Designing a minibinder against a Bacteroidota nuclear pore complex subunit

The site on this target, a nuclear pore complex subunit from an unclassified Bacteroidota bacterium, poses a problem of mixed chemistry. Aromatic and aliphatic side chains lie among small hydroxyl groups and many carboxylates, so a binder has to cover greasy surface without leaving polar groups buried and unpaired.

Target sequence: MDVLNLKGTDDTPTIVLNAEEKVFNISGRSLPEDAASFYNPVLTWLDDFATTQSGVAMKFEVKLEYFNTASSKLLLDIFSKLESINSNNGNSVNLEWYYEDDDEDMMEAGEEYSELVELNFTLKQY

The starting design is a 79-residue minibinder: MARRRRLYRFDKKTIDRIVSIVRDFREAGLIPRAIAFVRIQLANFNRYRKYTGREPTDGEREALRELERLLEEVIEEAR

The predicted pose of the binder on its target:
């Protein structure tokens, strides 16, 4: 599979999706003007993963300092694709949701997402 | 030069977008998703307030009240 490697900016996260190295990470700040266009490559990559990969134990890391409303909807779309990967072809997904110490609101956001999809969410304080 | 961080804006356009997404969930019968989505937005508003440290504008207070009303409405729909 091709590697997706997007360098972050002040307003968009760093994204690394690498099946060979087993790196699956979204980090930084997510405030894109057009979240659908920004995240479309991620959704496409995950669709390709679902059709070409099997038996993979994926550790998917999300470490966002901040995200806007449009991003919050696209994150749910991403997590729904991970849910589909988790249920097919012998793959498994553990989603690691990072939150800073004393950032109870980010922890709460992770808990809300974990209730929406059938994925193993690990909430990791840092 | 200090770098200014761009933050999430809680204006009328943002609230209309949230309401539209919640409506789509409600029409699809996905009530837990509607509830969770509103709670995520309220958490984002709290993080925005803590990060800036300033008082909300009148528009932001109205937006917060709209979100709280929306949450109560969707919870009441849930059994």
């Amino acid at each position: 599979m091709d590697v997706l490697n997007l360098k972050g900016t002040d307003d968009t996260p760093t994204i690394v999706l690498n099946a060979e190295e087993k790196v699956f990470n979204i980090s930084g700040r997510s405030l894109p003007e057009d979240a659908a266009s920004f995240y479309n490559p991620v959704l496409t990559w995950l669709d390709d993963f679902a059709t070409t990969q099997s038996g993979v134990a994926m550790k998917f890391e999300v470490k966002l300092e901040y995200f806007n409303t449009a991003s919050s909807k696209l994150l749910l779309d991403i997590f729904s694709k991970l849910e589909s990967i988790n249920s097919n072809n012998g793959n498994s997904v553990n989603l690691e949701w990072y939150y800073e110490d004393d950032d109870e609101d980010m922890m709460e956001a992770g808990e809300e997402y974990s209730e929406l999809v059938e994925l193993n969410f690990t909430l990791k304080q840092y | 030069m200090a770098r200014r961080r761009r933050l999430y804006r809680f204006d009328k356009k943002t609230i209309d977008r949230i309401v539209s997404i919640v409506r789509d969930f409600r029409e699809a019968g996905l009530i837990p998703r509607a509830i969770a989505f509103v709670r995520i937005q309220l958490a984002n508003f709290n993080r925005y307030r803590k990060y800036t440290g300033r008082e909300p504008t009148d528009g932001e207070r109205e937006a917060l009240r709209e979100l709280e009303r929306l949450l109560e409405e969707v919870i009441e729909e849930a059994r």

All structures here are computed, and each change in binding reflects how a structure prediction model scores the variant's interface, not a measurement. Each variant is compared with the parent sequence, the best design up to that point.

1. Glutamate in place of Arg5, in the binder's opening loop, is predicted to be harmless but no help. The arginine forms a salt bridge with target Glu65 while lying near the like charge of target Arg29, and the glutamate makes no lasting contact. Losing an attraction and a repulsion together may even out, although neighboring loop contacts also shift. The parent sequence stays.

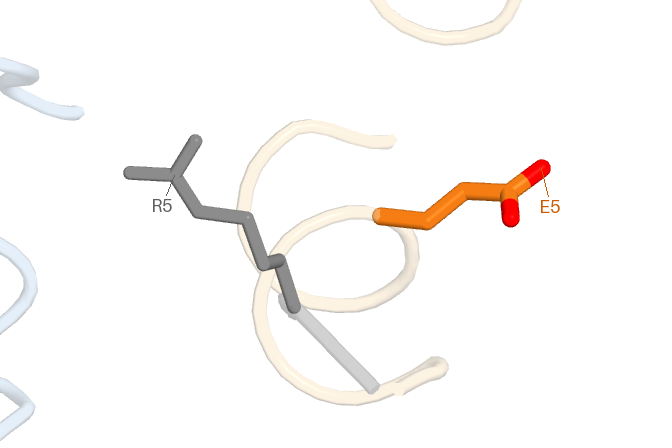
Glutamate in place of Arg5, with the old binder laid onto the new pose, the old side chain gray, the new one orange, and no target residue (blue in the close-ups) near enough to draw. These views use one predicted model apiece and draw its polar contacts as dashes; the text goes by what most predictions agree on, which may be fewer bonds.

2. With leucine in place of Tyr8, in the same loop, the score is about level. The tyrosine lies against target Tyr66, Asn68 and Thr69 and hydrogen-bonds to Thr69, whereas leucine reaches only Tyr66. The ring and hydroxyl seem dispensable, but with nothing gained, Tyr8 remains.

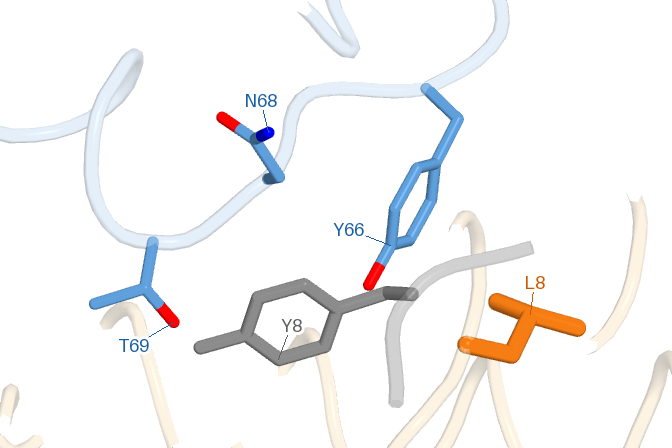
Leucine in place of Tyr8, beside target Tyr66, Asn68 and Thr69.

3. The calculation has no real preference for tryptophan in place of Phe37, in the binder's second helix. Both rings rest on target Ser72 and Lys73, and the larger one exchanges Thr69 for Leu76. This surface apparently accepts either aromatic group, and Phe37 is kept.

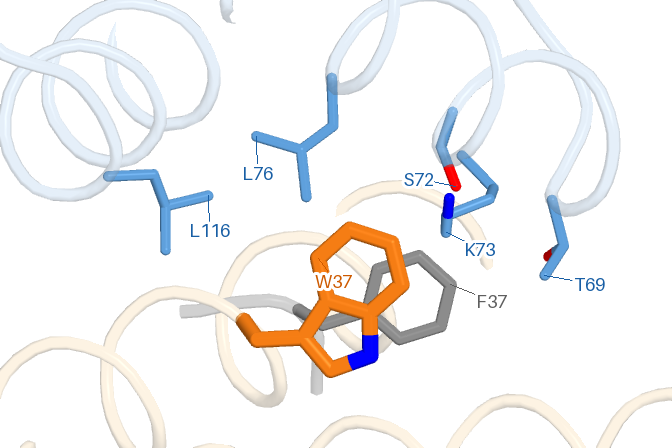
Tryptophan in place of Phe37, with target Thr69, Ser72, Lys73, Leu76 and Leu116.

4. Lysine in place of Arg47, in the second helix, is predicted to bind better. Like arginine, it hydrogen-bonds to the backbone of target Glu65, forms a salt bridge with Asp103 and lies against Tyr66, Asp103 and Asp105. It no longer touches Met106. No new contact explains the gain, though a slimmer cation may fit this acidic spot more easily. Lys47 is carried forward.

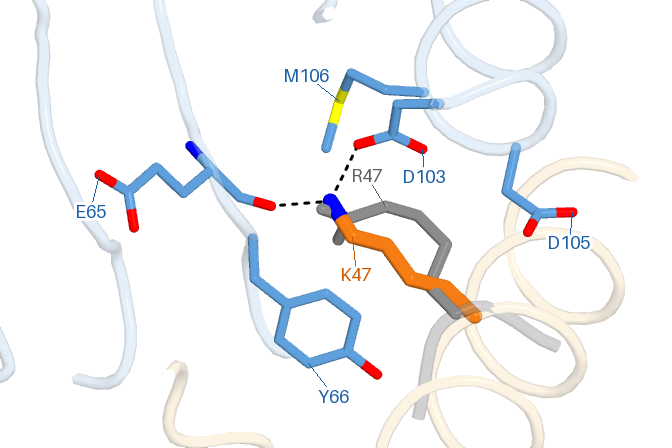
Lysine in place of Arg47, among target Glu65, Tyr66, Asp103, Asp105 and Met106.

5. Alanine in place of Ile18, in the first helix, is inferior by the score. Isoleucine sits against target Thr69, which alanine hardly reaches, and binder Phe25 also loses contact with target Lys73. The methyl group is probably too small to fill the space, so Ile18 stays.

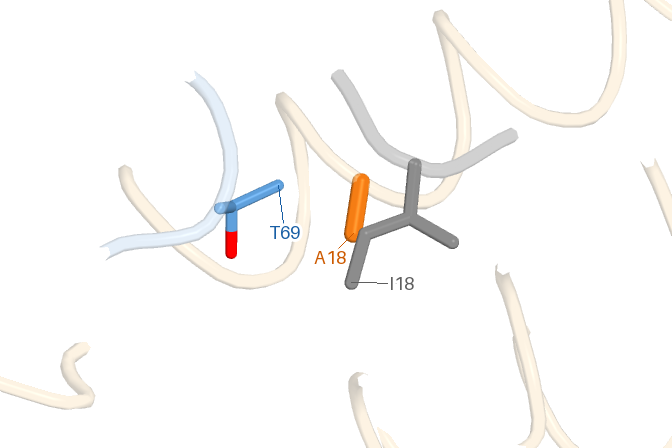
Alanine in place of Ile18, next to target Thr69.

6. The variant with glutamine in place of Lys47 is predicted to bind worse and is dropped. Glutamine keeps the bond to the target's Glu65 backbone and the contact with Tyr66, but the salt bridge to Asp103 becomes a neutral hydrogen bond, and packing against both aspartates goes. Since lysine and arginine both come out ahead of it, positive charge appears to matter here.

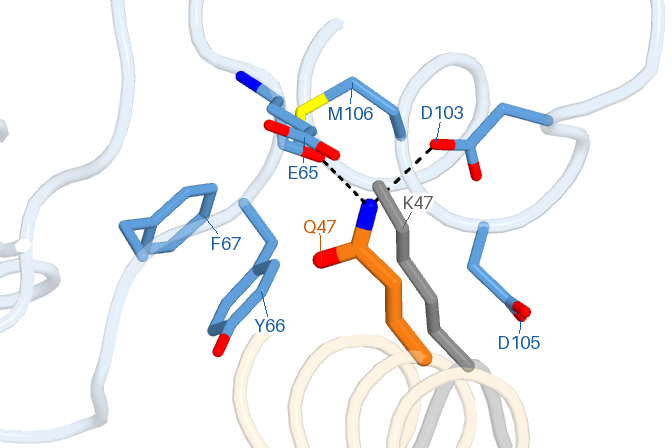
Glutamine in place of Lys47, with target Glu65, Tyr66, Phe67, Asp103, Asp105 and Met106.

7. Asparagine in place of Gln41, in the second helix, is favored by the calculation and joins the parent sequence. Either amide hydrogen-bonds to target Thr69 and Ser72 and rests against Thr69. Elsewhere, binder Arg33 gains a hydrogen bond to target Ser80 and binder Arg5 a salt bridge to target Glu65, while two packing contacts lapse. Making the same bonds with one methylene fewer may let the helix seat better.

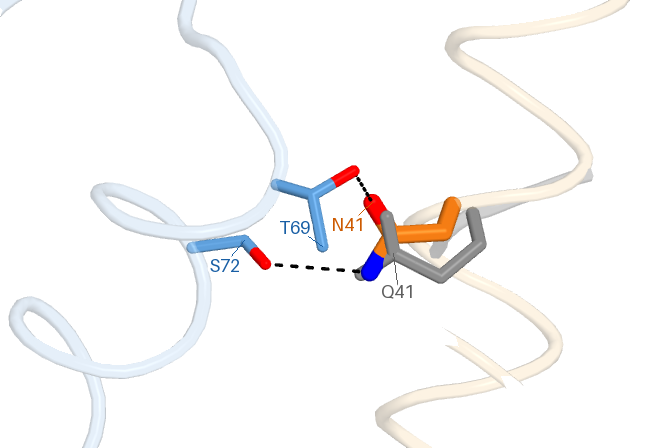
Asparagine in place of Gln41, facing target Thr69 and Ser72.

8. Alanine in place of Tyr48, in the second helix, is predicted to be harmful. The tyrosine only grazes target Tyr66, and alanine actually packs against it, so direct contact does not explain the loss. Binder Arg5, Arg6 and Tyr8 each lose a target contact, which suggests that the ring helps position the opening loop. Tyr48 is retained.

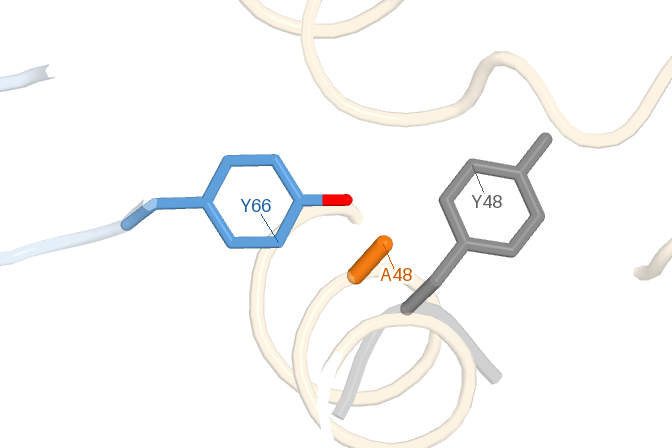
Alanine in place of Tyr48, near target Tyr66.

9. With isoleucine in place of Phe25, in the first helix, the design is predicted to bind far worse. The phenyl ring covers target Lys73 and Leu76, while isoleucine holds no consistent contact. A shorter, branched side chain probably cannot reach this patch of leucine and lysine carbons, hydrophobic though it is. Phe25 stays.

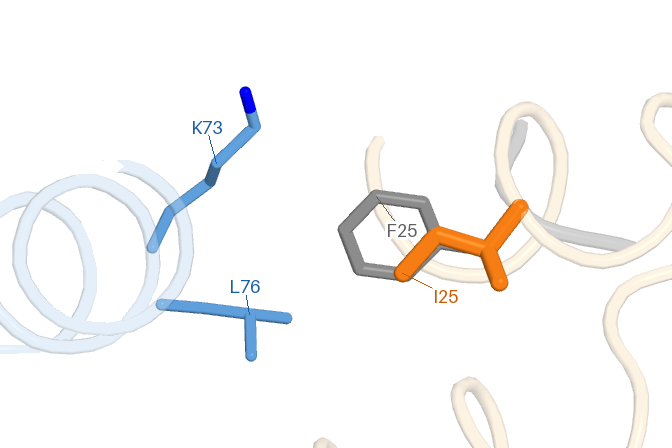
Isoleucine in place of Phe25, opposite target Lys73 and Leu76.

10. The calculation disfavors glutamine in place of Arg39, in the second helix, and the arginine is kept. Both side chains lie against target Glu112 and no other contact changes, so the contacts offer no explanation. A positive charge may be useful near this acidic surface even without a salt bridge.

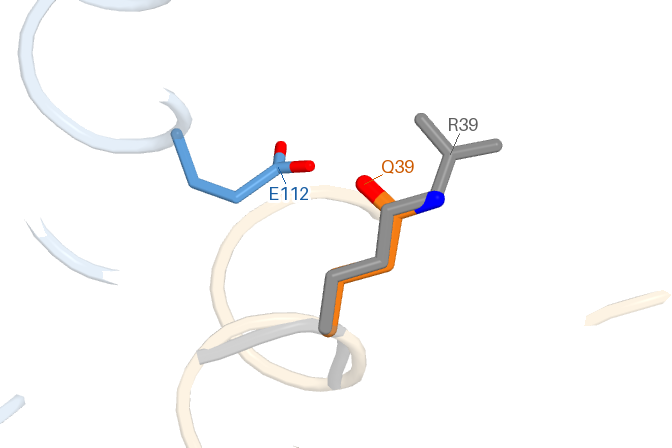
Glutamine in place of Arg39, alongside target Glu112.

11. Isoleucine in place of Tyr48 is far inferior by the score and is set aside. Both residues merely brush target Tyr66, but the binder loses contacts between its Arg6 and target Arg29, its Leu7 and target Tyr66, and its Arg33 and target Leu76. As with alanine, the cost seems indirect. The ring may brace the binder, and a β-branched replacement could also strain the helix.

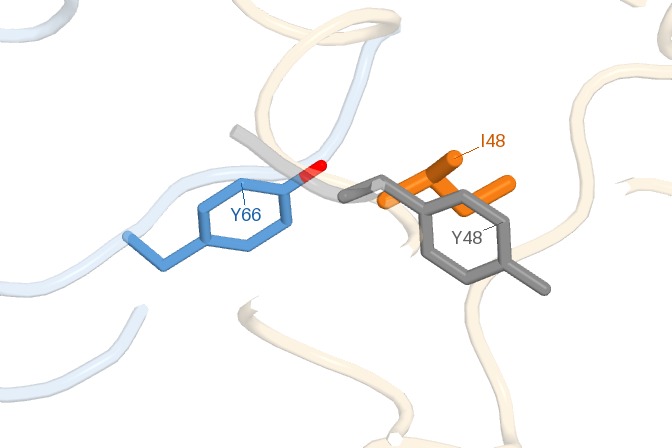
Isoleucine in place of Tyr48, near target Tyr66.

12. Tyrosine in place of Ile18 is predicted to be very harmful. Isoleucine rests on target Thr69, but the tyrosine variant cannot be placed on the target with confidence, so its contacts cannot be read. Together with the alanine result, this suggests a space sized for a medium aliphatic group. Ile18 remains.

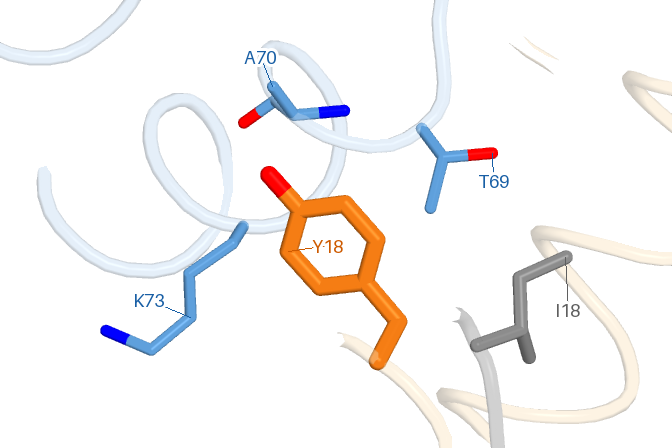
Tyrosine in place of Ile18, with target Thr69, Ala70 and Lys73.

13. Threonine in place of Arg33, in the second helix, is predicted to bind worse and is not kept. Arginine lays its chain against target Leu76 and hydrogen-bonds to Ser80, whereas threonine only skims Leu76 and Leu116. Binder Phe25 loses its hold on Leu76 too. The position seems to need length as well as a polar tip.

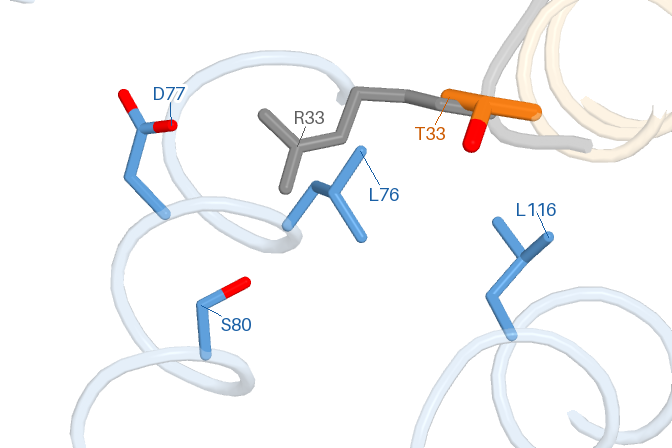
Threonine in place of Arg33, with target Leu76, Asp77, Ser80 and Leu116.

14. Methionine in place of Asn44, in the second helix, is far superior by the score. Asparagine touches target Tyr66 and Phe67 and hydrogen-bonds to the Phe67 backbone. Methionine gives up that bond, but makes a backbone hydrogen bond to Tyr66 and packs against Tyr66, Phe67, Asp105 and Met106. Its flexible, nonpolar chain probably fills a largely hydrophobic hollow that the amide only partly occupies. Met44 enters the parent sequence.

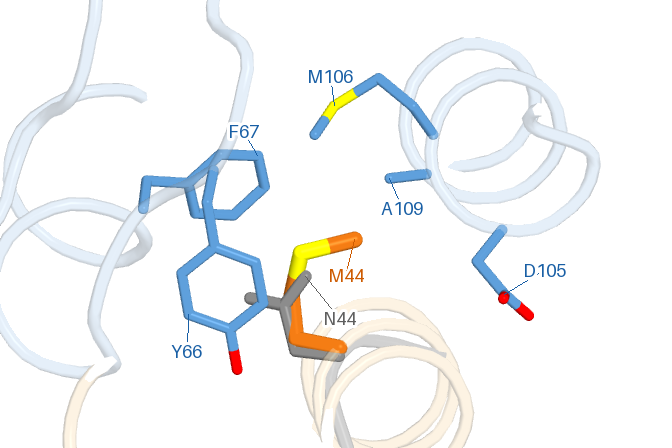
Methionine in place of Asn44, among target Tyr66, Phe67, Asp105, Met106 and Ala109.

15. Leucine in place of Arg17, in the first helix, leaves predicted binding about the same. Arginine scarcely meets target Ala70, while leucine sits against both Thr69 and Ala70. The added contact may be too peripheral to matter, and the parent sequence is unchanged.

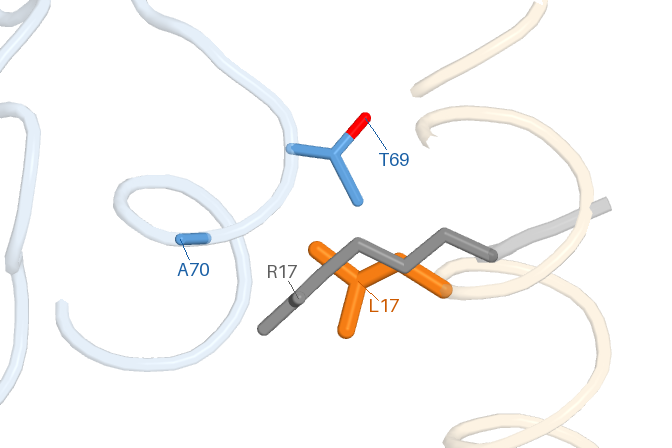
Leucine in place of Arg17, beside target Thr69 and Ala70.

16. Threonine in place of Arg54, in the loop after the second helix, is disfavored by the calculation. Neither residue keeps a regular contact with the target, yet binder Asn46 loses its hydrogen bond and packing with target Asp105, and binder Arg33 leaves target Leu76. The effect is presumably indirect, through the binder's shape or overall charge. Arg54 stays.

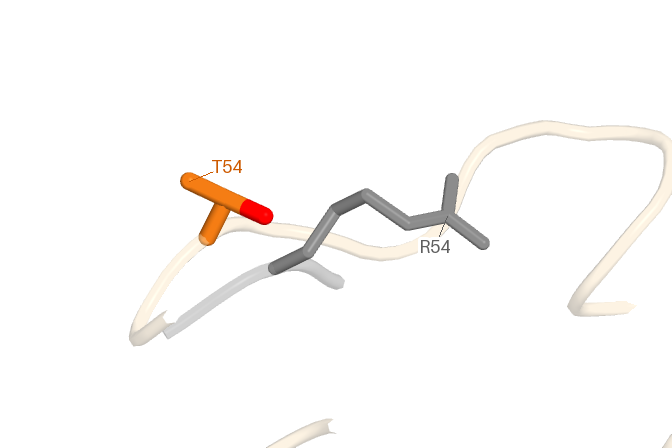
Threonine in place of Arg54, with no target residue close enough to draw.

17. Aspartate in place of Asn46, in the second helix, is predicted to be harmless, without improving on the parent sequence. Asparagine hydrogen-bonds to target Asp105 and packs against it, while aspartate keeps the packing but brings a like charge close. New contacts from binder Arg5, including a salt bridge to target Glu65, may offset that repulsion. Asn46 is kept.

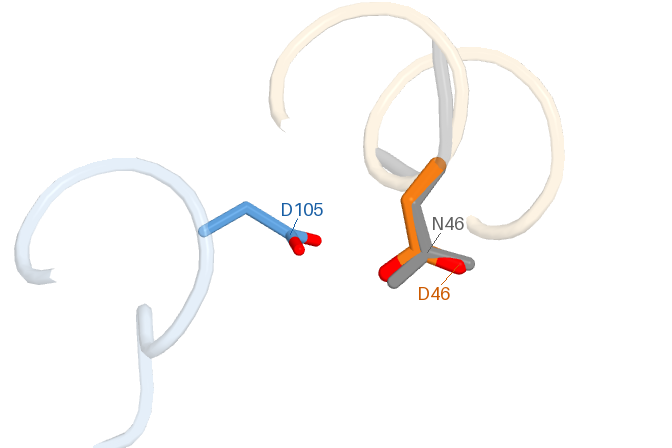
Aspartate in place of Asn46, next to target Asp105.

18. The variant with leucine in place of Asn46 is inferior by the score and is discarded. Leucine makes only glancing contact with target Asp105, and binder Arg33 loses contact with target Leu76. Aspartate also lacks the hydrogen bond and is tolerated, so the likelier need is a small polar side chain that stays against Asp105.

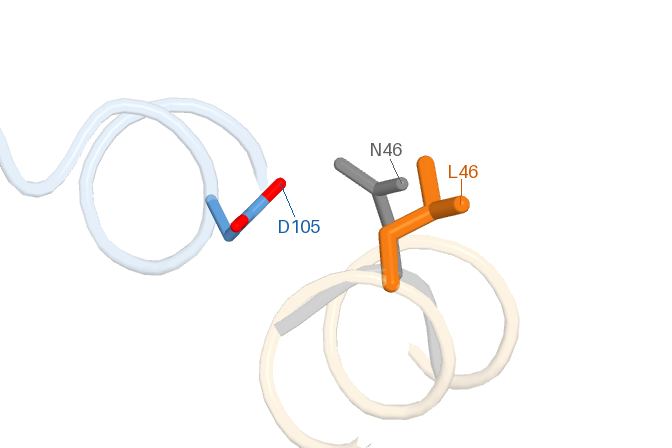
Leucine in place of Asn46, next to target Asp105.

The best design overall is variant 14, with three mutations: asparagine in place of Gln41, methionine in place of Asn44 and lysine in place of Arg47. Its modelled interface is confident, and it is predicted to bind far better than the starting design.

Final sequence: MARRRRLYRFDKKTIDRIVSIVRDFREAGLIPRAIAFVRINLAMFNKYRKYTGREPTDGEREALRELERLLEEVIEEAR

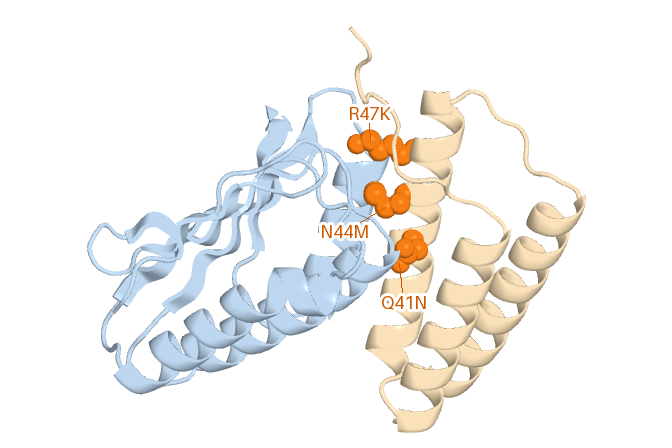
The whole final complex, with the target pale blue, the binder pale orange and the side chains that differ from the start as orange spheres.

The predictions favor an interface carried mainly by the binder's second helix. It should offer methionine at position 44 to target Tyr66, Phe67 and Met106, a short amide at 41 to target Thr69 and Ser72, and a cation at 47, preferably lysine, to target Asp103. Arginine is favored at 33 and 39, either tested aromatic ring suits 37, and 46 takes a small polar residue. Binder Ile40, against target Phe67, Ala109, Glu112 and Tyr113, and binder Lys50, paired with target Asp105, also sit in the interface but are untested. From the first helix, the calculation prefers isoleucine at 18 against target Thr69 and phenylalanine at 25 over target Lys73 and Leu76.

The predictions argue against a much smaller or larger residue at binder position 18, shorter side chains at 25 and 33, neutral glutamine at 39 or 47, and leucine at 46. They also favor keeping binder Tyr48 and Arg54, whose replacement is costly even though they make little or no contact with the target.